An arginine on a loop of the target, thiamine biosynthesis protein ThiS from Synergistota, meets the starting antibody Fv between two acidic side chains and a tyrosine.

Target sequence: MIRLKIRPEYADLYGVDESSVLMPSAGETIRDYVVRSGIGKEENILPVVNNRTKPWNYSFSEGDVLEIYPMAASG

Starting design: VH: QVQLQQSGAELVKPGASVKLSCKASGYTFTNDLANWVRQRPEQGLEWIGWIQSDTGAIQYNEKFKGKATLTTDTSSSTAYMQLSRLTSEDSAVYFCARLDLYSNTYYWGQGTLVTVSA VL: DIVMTQSPATLSVTPGDRVSLSCRASQSINDNLHWYQQKSHESPRLLIKYADELVSGIPSRFSGSGSGSDFTLSINSVEPEDVGVYYCQNDLMGLITFGAGTKLELK

In silico complex, binder last:
Amino acid sequence: MIRLKIRPEYADLYGVDESSVLMPSAGETIRDYVVRSGIGKEENILPVVNNRTKPWNYSFSEGDVLEIYPMAASG
Amino acid sequence: QVQLQQSGAELVKPGASVKLSCKASGYTFTNDLANWVRQRPEQGLEWIGWIQSDTGAIQYNEKFKGKATLTTDTSSSTAYMQLSRLTSEDSAVYFCARLDLYSNTYYWGQGTLVTVSA
Amino acid sequence: DIVMTQSPATLSVTPGDRVSLSCRASQSINDNLHWYQQKSHESPRLLIKYADELVSGIPSRFSGSGSGSDFTLSINSVEPEDVGVYYCQNDLMGLITFGAGTKLELK
């Protein structure tokens, strides 16, 4: 089971929460998940797995906690 | 093993722009966040921003928006920072610090001295 | 913005002393705290990553502890080459802040 946490800052900006998106699966990459999930666009997301920023081609392992942070808006 | 080579020292006049580089070598292709850090004479460390090598995503310290512009060339493993509209307050050593997202380790370059003098 | 507060500002020691350097975050940063040593005219050297992970090649006299908002760098027997400035660094949420540093000097 992969756990999903969406930071309130992201949720407020984009109008999503954990109940309104599809869940990630073990073996899937972060990028593939984001494309299918309804969670948002890659450019707006800083993905963190187990308290570490991970590359977009990182594949989830069972028990991972994916946390979605907003990228700061550039002016 | 991992080596970051920064470009050479810059001596420029106020109002000029400079473009600094930070090339990684001794390193297989990986995704990283290339951070830039300023250290003015006798002062601490100030984070400027990072650029993600594979996506081009950028995060700036608000203080440096408009001053610094970050770019990357993934084919050469080189990160760039352009500093614009330089003043004497921009005279400093500028470090690159690359976070390897695979190992979660920060690697630091040797620093580039920028001197802005009338 | 997360403010990192280091204390003391300066620490005067004798070789062989056991010392502790403090770093406090203005809010919880989990274990997203890294320690650096900077010697005169050099780039920062990563000592400890993620609060307590000793970096390969760093002497075992260095150790880190803490989580959340209170962190400590310890040197169990200071050596003369340990003179320098020590910085803590937060990187929670991909936003980096540094403490102002603690200068370690010999008496």

That arginine is Arg52. Numbering is sequential along each chain; antibody residues are marked heavy-chain or light-chain, and unmarked residues belong to the target. All structures and binding outcomes here are computational estimates, and none has been measured. Each mutant is made from, and compared with, the working design, the best one so far.

## Mutant 1

Q: Heavy-chain Asn104 and light-chain Tyr50 both rest against Arg52, and the asparagine hydrogen-bonds to Lys54. What follows from heavy-chain p.Asn104Glu with light-chain p.Tyr50Glu?

A: Predicted binding is greatly reduced, and no reliable pose emerges. Added negative charge may not make up for the lost packing.

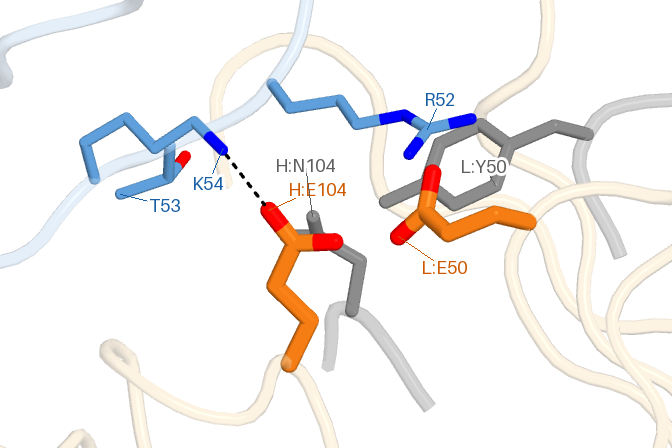
Heavy-chain p.Asn104Glu and light-chain p.Tyr50Glu near Arg52, Thr53 and Lys54, with old side chains gray, new ones orange and target residues blue. Each close-up shows one of several predicted models, with close polar atoms joined by dashes; the description keeps to bonds found in a majority of the models.

## Mutant 2

Q: Light-chain Glu53 forms a salt bridge with Arg52, while light-chain Gly94 grazes Leu46. How do p.Glu53Ile and p.Gly94Ser fare there?

A: Predicted binding is reduced. The serine packs against Leu46 and hydrogen-bonds to Thr53, but the salt bridge disappears and heavy-chain Trp50 loses Leu46, probably outweighing those gains.

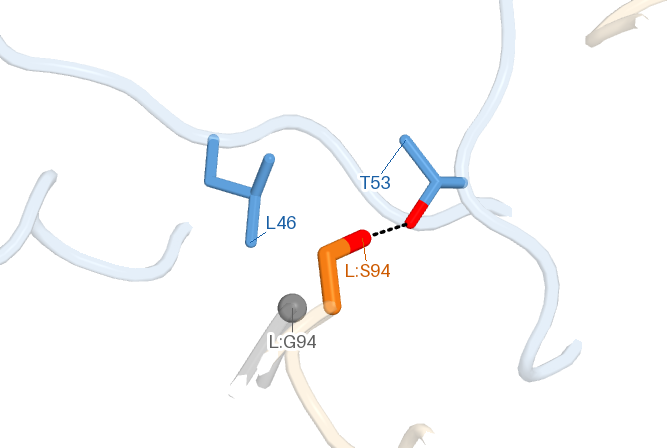
Light-chain p.Gly94Ser beside Leu46 and Thr53.

## Mutant 3

Q: Heavy-chain Thr55 brushes Arg31, Glu42 and Trp56, and heavy-chain Ala57 brushes Met71. What if heavy-chain p.Thr55Val and p.Ala57Trp join light-chain p.Tyr50Glu and p.Gly94Glu, at the Arg52 and Leu46 contacts?

A: Predicted binding is sharply reduced, with no trustworthy pose. Losing the tyrosine again is suspect, though three other substitutions accompany it.

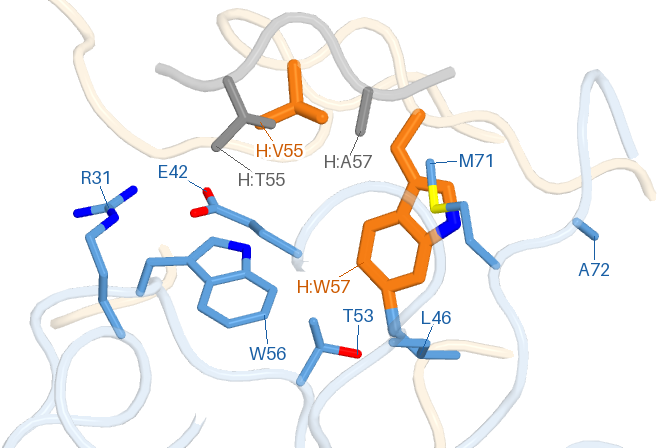
Heavy-chain p.Ala57Trp and p.Thr55Val with Arg31, Glu42, Trp56 and Met71.

## Mutant 4

Q: Heavy-chain Leu101, in CDR-H3, lies against Thr53 and Pro55. What does p.Leu101Gln do alongside heavy-chain p.Thr55Asp, near Arg31, Glu42 and Trp56?

A: The pair greatly reduces predicted binding and leaves the pose uncertain. Glutamine may suit the nonpolar proline ring poorly, or aspartate may repel Glu42.

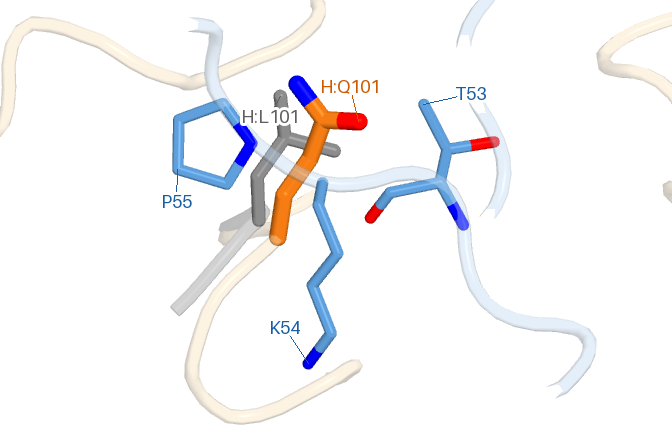
Heavy-chain p.Leu101Gln laid onto the earlier pose, by Thr53, Lys54 and Pro55.

## Mutant 5

Q: Light-chain Asp31 salt-bridges Arg52; light-chain Asn32 and Leu92 skim Asn51 and Tyr69 respectively, and heavy-chain Asp54 skims Arg31. What comes of light-chain p.Asp31His, p.Asn32His and p.Leu92Arg with heavy-chain p.Asp54Leu?

A: Predicted binding is much reduced, without a dependable pose. Removing two acids and adding an arginine plausibly clashes with this basic site.

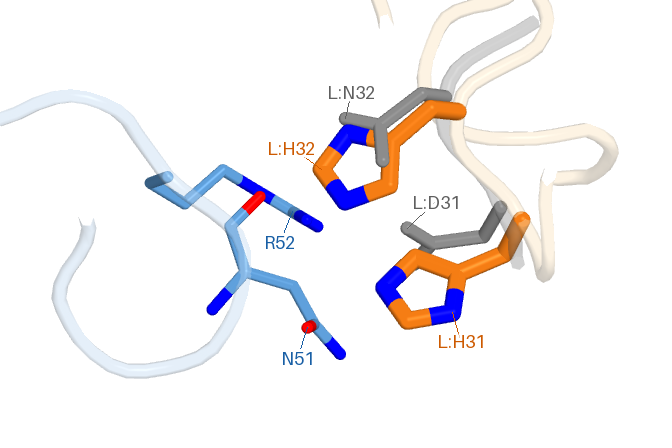
Light-chain p.Asn32His and p.Asp31His laid onto the earlier pose, by Asn51 and Arg52.

## Mutant 6

Q: Heavy-chain Gln52 just reaches Trp56. What is the effect of p.Gln52Glu?

A: Predicted binding is essentially unchanged. The similarly shaped glutamate keeps that faint contact and gains no charged partner. The starting design remains the working design.

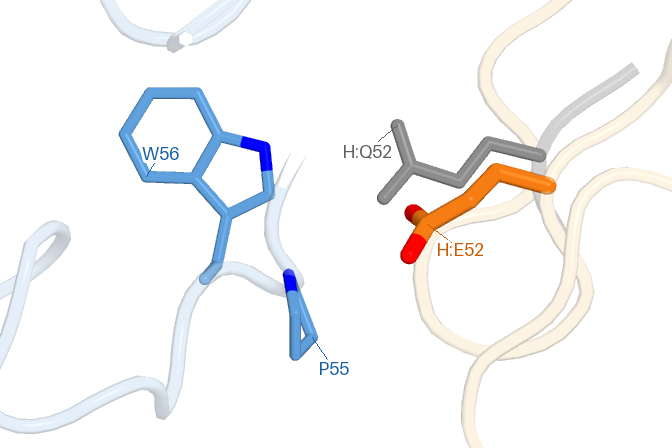
Heavy-chain p.Gln52Glu near Pro55 and Trp56.

## Mutant 7

Q: Heavy-chain Asp54 hardly reaches Arg31, and light-chain Met93 leans on Tyr69. What about heavy-chain p.Asp54Glu with light-chain p.Met93Ile?

A: Predicted binding is reduced. The longer acid salt-bridges Arg31 and isoleucine still meets Tyr69, but heavy-chain Asn104 loses its bond to Lys54. A new salt bridge evidently guarantees nothing.

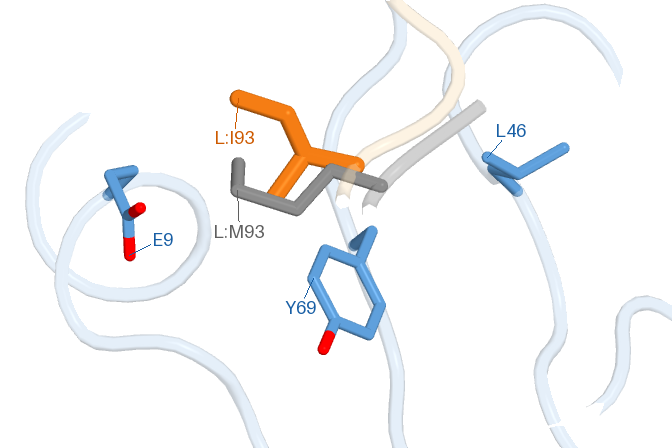
Light-chain p.Met93Ile with Glu9, Leu46 and Tyr69.

## Mutant 8

Q: How does light-chain p.Met93Ile, beside Tyr69, fare with heavy-chain p.Asn104Asp, at the contact with Arg52 and Lys54?

A: Again, predicted binding is reduced. Isoleucine retains Tyr69, while aspartate only grazes Arg52, Thr53 and Lys54. The lost hydrogen bond could be responsible, as could the branched isoleucine shared with the previous mutant.

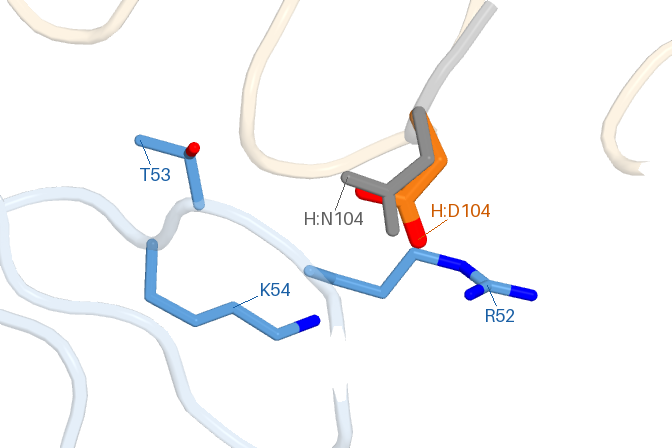
Heavy-chain p.Asn104Asp beside Arg52, Thr53 and Lys54.

## Mutant 9

Q: Light-chain Leu92, in CDR-L3, scarcely meets Tyr69 on a target strand. What does p.Leu92Phe do?

A: Predicted binding is improved, making this the working design. Phenylalanine packs against Tyr69, and light-chain Met93 now reaches Pro70. The flat ring probably covers the tyrosine better than leucine does.

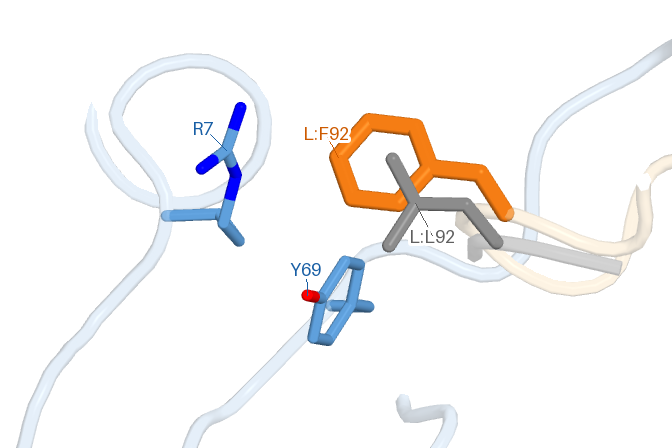
Light-chain p.Leu92Phe with Arg7 and Tyr69.

## Mutant 10

Q: Heavy-chain Gln52 grazes Trp56, and light-chain Met93 contacts Glu9, Tyr69 and Pro70. What follows from heavy-chain p.Gln52Met with light-chain p.Met93Gly?

A: Together they improve predicted binding, and both carry forward. The new methionine packs against Trp56, while glycine only brushes Leu46 and Tyr69. Light-chain Phe92 gains Arg7, perhaps given room by the glycine, although heavy-chain Asn104 loses hydrogen bonds to Thr53 and Lys54.

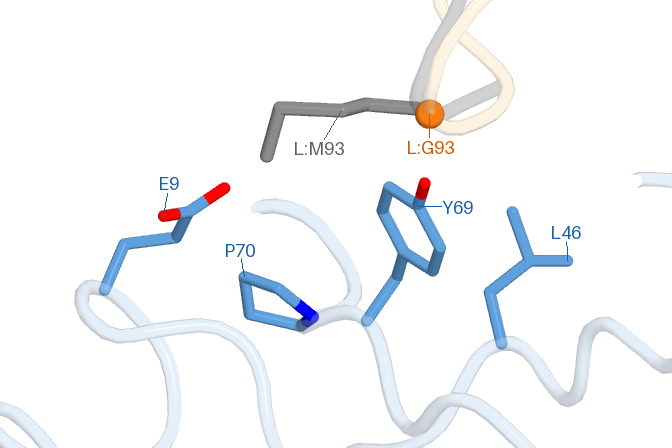
Light-chain p.Met93Gly with Glu9, Leu46, Tyr69 and Pro70.

## Mutant 11

Q: Heavy-chain Asn31 sits against Pro55. How does p.Asn31Asp compare?

A: Predicted binding stays about the same, and the substitution is not kept. Aspartate packs on Pro55 too, suggesting that shape matters more than charge here.

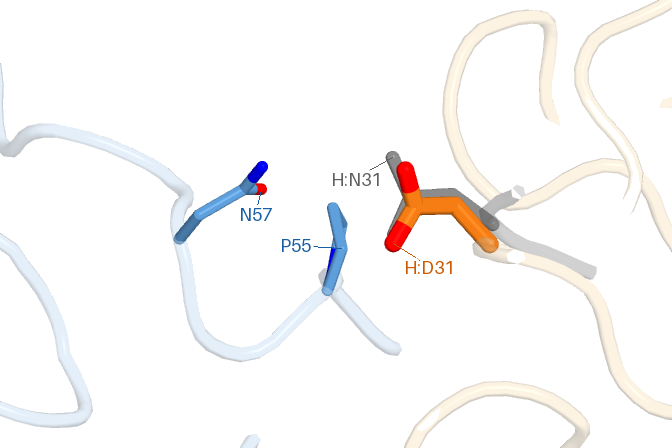
Heavy-chain p.Asn31Asp near Pro55 and Asn57.

## Mutant 12

Q: Heavy-chain Ala57 skims Met71 and heavy-chain Asn104 rests on Arg52; heavy-chain Ser53 and light-chain Ile96 make no lasting contact. What about heavy-chain p.Ser53Ala, p.Ala57His and p.Asn104Gln with light-chain p.Ile96Leu?

A: Predicted binding is improved, and all four enter the working design. Histidine packs against helical Glu42 and Glu43. Glutamine keeps Arg52 and hydrogen-bonds to the Thr53 backbone, and light-chain Asn32 gains a bond to the Asn51 backbone. The other two substitutions stay out of steady contact. Longer reach may help, but no substitution can be credited alone.

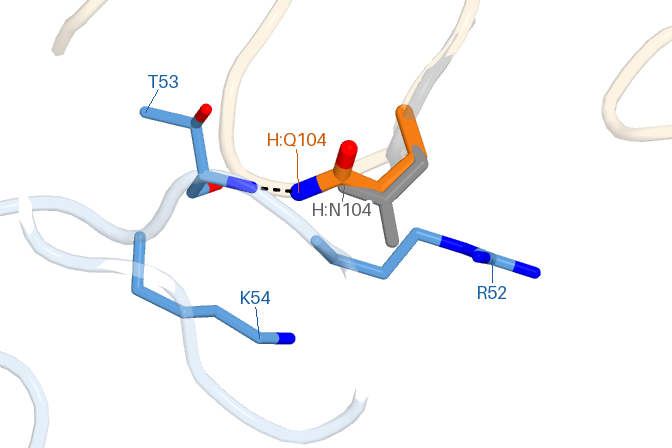
Heavy-chain p.Asn104Gln beside Arg52, Thr53 and Lys54.

## Mutant 13

Q: Light-chain Phe92 contacts Arg7 and Tyr69, and light-chain Gly94 grazes Leu46. What do p.Phe92Trp and p.Gly94Asn bring?

A: Predicted binding is greatly reduced. Tryptophan keeps only Tyr69, and light-chain Asn30 and Asn32 let go of Asn51. The new asparagine engages Leu46 and Thr53, and heavy-chain Asp54 salt-bridges Arg31, but the extra bulk may displace the light chain.

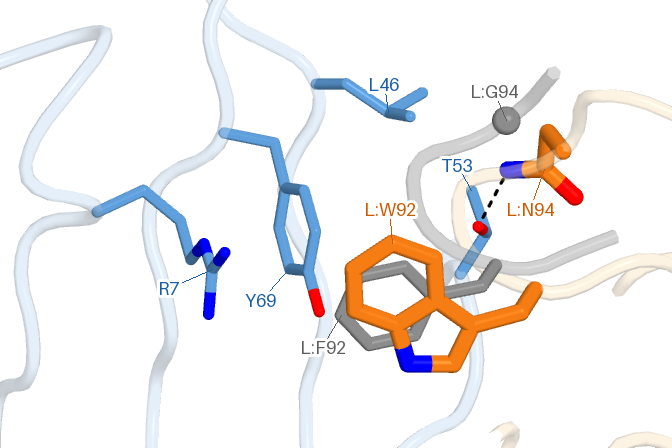
Light-chain p.Phe92Trp and p.Gly94Asn with Arg7, Leu46, Thr53 and Tyr69.

## Mutant 14

Q: Heavy-chain His57 meets Glu42 and Glu43, heavy-chain Ile58 brushes Met71, and heavy-chain Gln104 holds Arg52 and Thr53. What if p.His57Gln, p.Ile58Thr and p.Gln104His there accompany light-chain p.Phe92Glu, at the Arg7 and Tyr69 contact?

A: Predicted binding is reduced. Hydrogen bonds form from the new histidine to Lys54 and the glutamate to Tyr69, and heavy-chain Asp54 salt-bridges Arg31. Weaker packing on the helix and Arg7, plus lost bonds to Asn51, probably costs more.

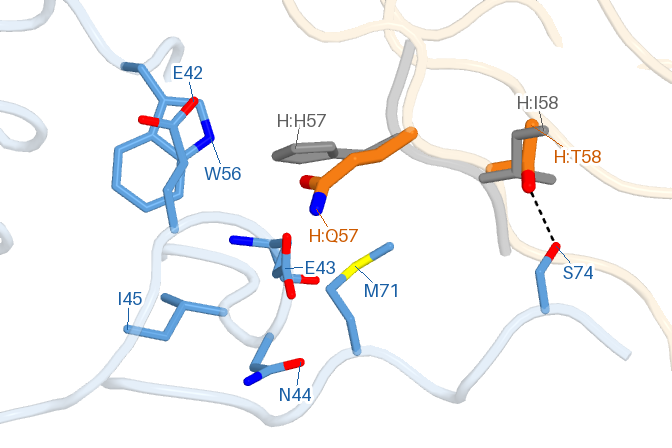
Heavy-chain p.His57Gln and p.Ile58Thr near Glu42, Glu43, Ile45 and Met71.

## Mutant 15

Q: Light-chain Asn30 and Asn32 bond to Asn51, light-chain Tyr50 flanks Arg52, and heavy-chain Leu101 covers Thr53 and Pro55. How do light-chain p.Asn30Glu, p.Asn32Arg and p.Tyr50Asp fare with heavy-chain p.Leu101Glu?

A: Predicted binding is severely reduced, with no credible pose. Charges replace four neutral contact residues, likely disrupting both packing and hydrogen bonding.

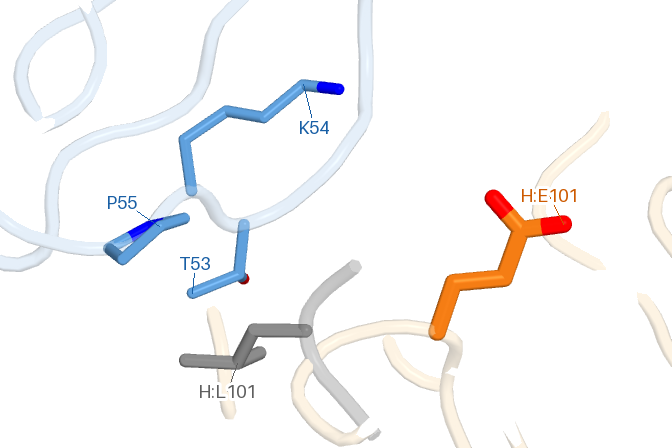
Heavy-chain p.Leu101Glu laid onto the earlier pose, by Thr53, Lys54 and Pro55.

## Mutant 16

Q: Heavy-chain Met52 now only brushes Trp56. What happens with p.Met52Trp there, heavy-chain p.Leu101Ile by Thr53 and Pro55, and light-chain p.Asp31Leu and p.Tyr50Arg, both by Arg52?

A: Predicted binding is greatly reduced and the pose is unresolved. Arg52 would lose an acidic partner and face another arginine, so the milder isoleucine swap cannot be judged.

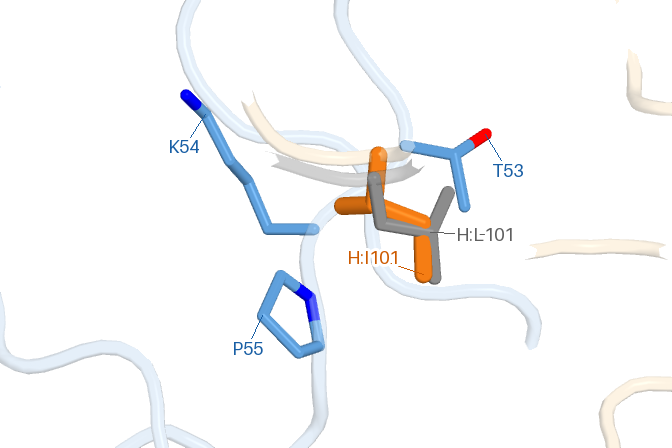
Heavy-chain p.Leu101Ile laid onto the earlier pose, by Thr53, Lys54 and Pro55.

## Mutant 17

Q: Heavy-chain p.His57Tyr alters the contact with Glu42 and Glu43, and heavy-chain p.Leu101Glu that with Thr53 and Pro55. What results when heavy-chain p.Gln104Glu and light-chain p.Tyr50Leu, both at Arg52, join them?

A: Predicted binding is much reduced, and no convincing pose remains. Losing the leucine and the tyrosine ring probably strips packing from the Arg52 loop.

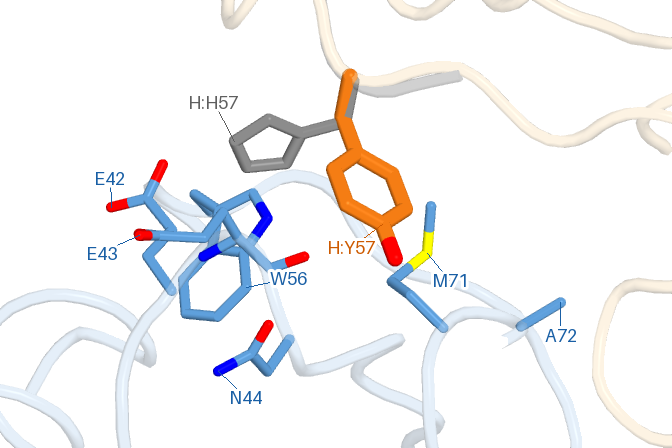
Heavy-chain p.His57Tyr laid onto the earlier pose, near Glu42, Glu43, Trp56 and Met71.

## Mutant 18

Q: Heavy-chain Leu33 grazes Thr53. Light-chain Asn32 bonds to Asn51, light-chain Glu53 salt-bridges Arg52, and light-chain Gly93 skims Leu46 and Tyr69. What follows from heavy-chain p.Leu33Gly with light-chain p.Asn32His, p.Glu53Arg and p.Gly93Arg?

A: Predicted binding is sharply reduced, and the pose changes. The histidine meets Thr29, Arg31 and Asn57. Light-chain Arg53 pairs with Glu42 but nears the like charge of Arg31, and light-chain Arg93 bonds to the Gly27 backbone. Reversing a charge beside Arg52 may have dislodged the original arrangement.

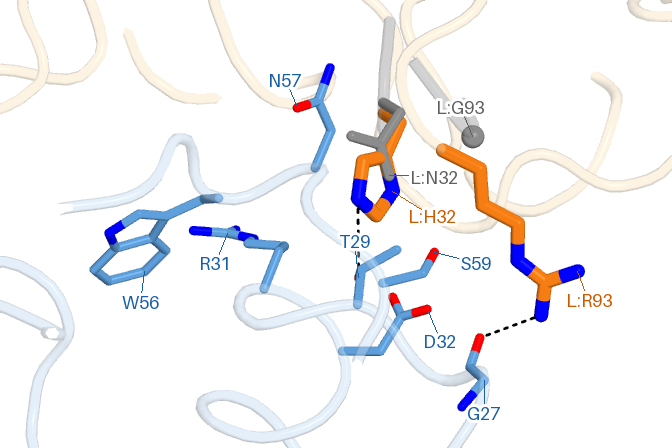
Light-chain p.Asn32His and p.Gly93Arg, with the old binder laid onto the new pose, near Gly27, Thr29, Arg31 and Asn57.

## What the target favors

Mutant 12 is the best design overall, with a confidently modelled interface and predicted binding far better than at the start. It carries heavy-chain p.Gln52Met, p.Ser53Ala, p.Ala57His and p.Asn104Gln, and light-chain p.Leu92Phe, p.Met93Gly and p.Ile96Leu.

Final design: VH: QVQLQQSGAELVKPGASVKLSCKASGYTFTNDLANWVRQRPEQGLEWIGWIMADTGHIQYNEKFKGKATLTTDTSSSTAYMQLSRLTSEDSAVYFCARLDLYSQTYYWGQGTLVTVSA VL: DIVMTQSPATLSVTPGDRVSLSCRASQSINDNLHWYQQKSHESPRLLIKYADELVSGIPSRFSGSGSGSDFTLSINSVEPEDVGVYYCQNDFGGLLTFGAGTKLELK

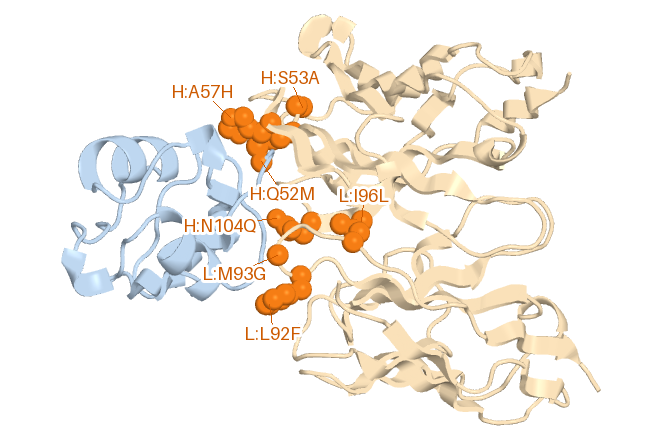
The final complex, with the target pale blue, the binder pale orange and side chains differing from the start as orange spheres.

The predictions favor surrounding Arg52 with the acids of light-chain Asp31 and Glu53, the ring of light-chain Tyr50 and the neutral amide of heavy-chain Gln104. Light-chain Asn30 and Asn32 supply hydrogen bonds to Asn51. Nonpolar packing comes from heavy-chain Leu101 on Thr53 and Pro55, heavy-chain Trp50 on Leu46 and Met71, and light-chain Phe92 on Arg7 and Tyr69, the only gain shown by a single substitution.

Around these, heavy-chain His57 meets the acidic helix, heavy-chain Asn31 and Tyr102 cover Pro55, and heavy-chain Gln59 and Lys65 bond to the backbone of Ala72 and Ala73.

The predictions disfavor removing the acids around Arg52, replacing light-chain Tyr50 or heavy-chain Leu101, placing an acid at heavy-chain 104, and enlarging light-chain Gly94, although each was tried only alongside other substitutions. They favor preserving close packing and existing charge pairs over adding new charges.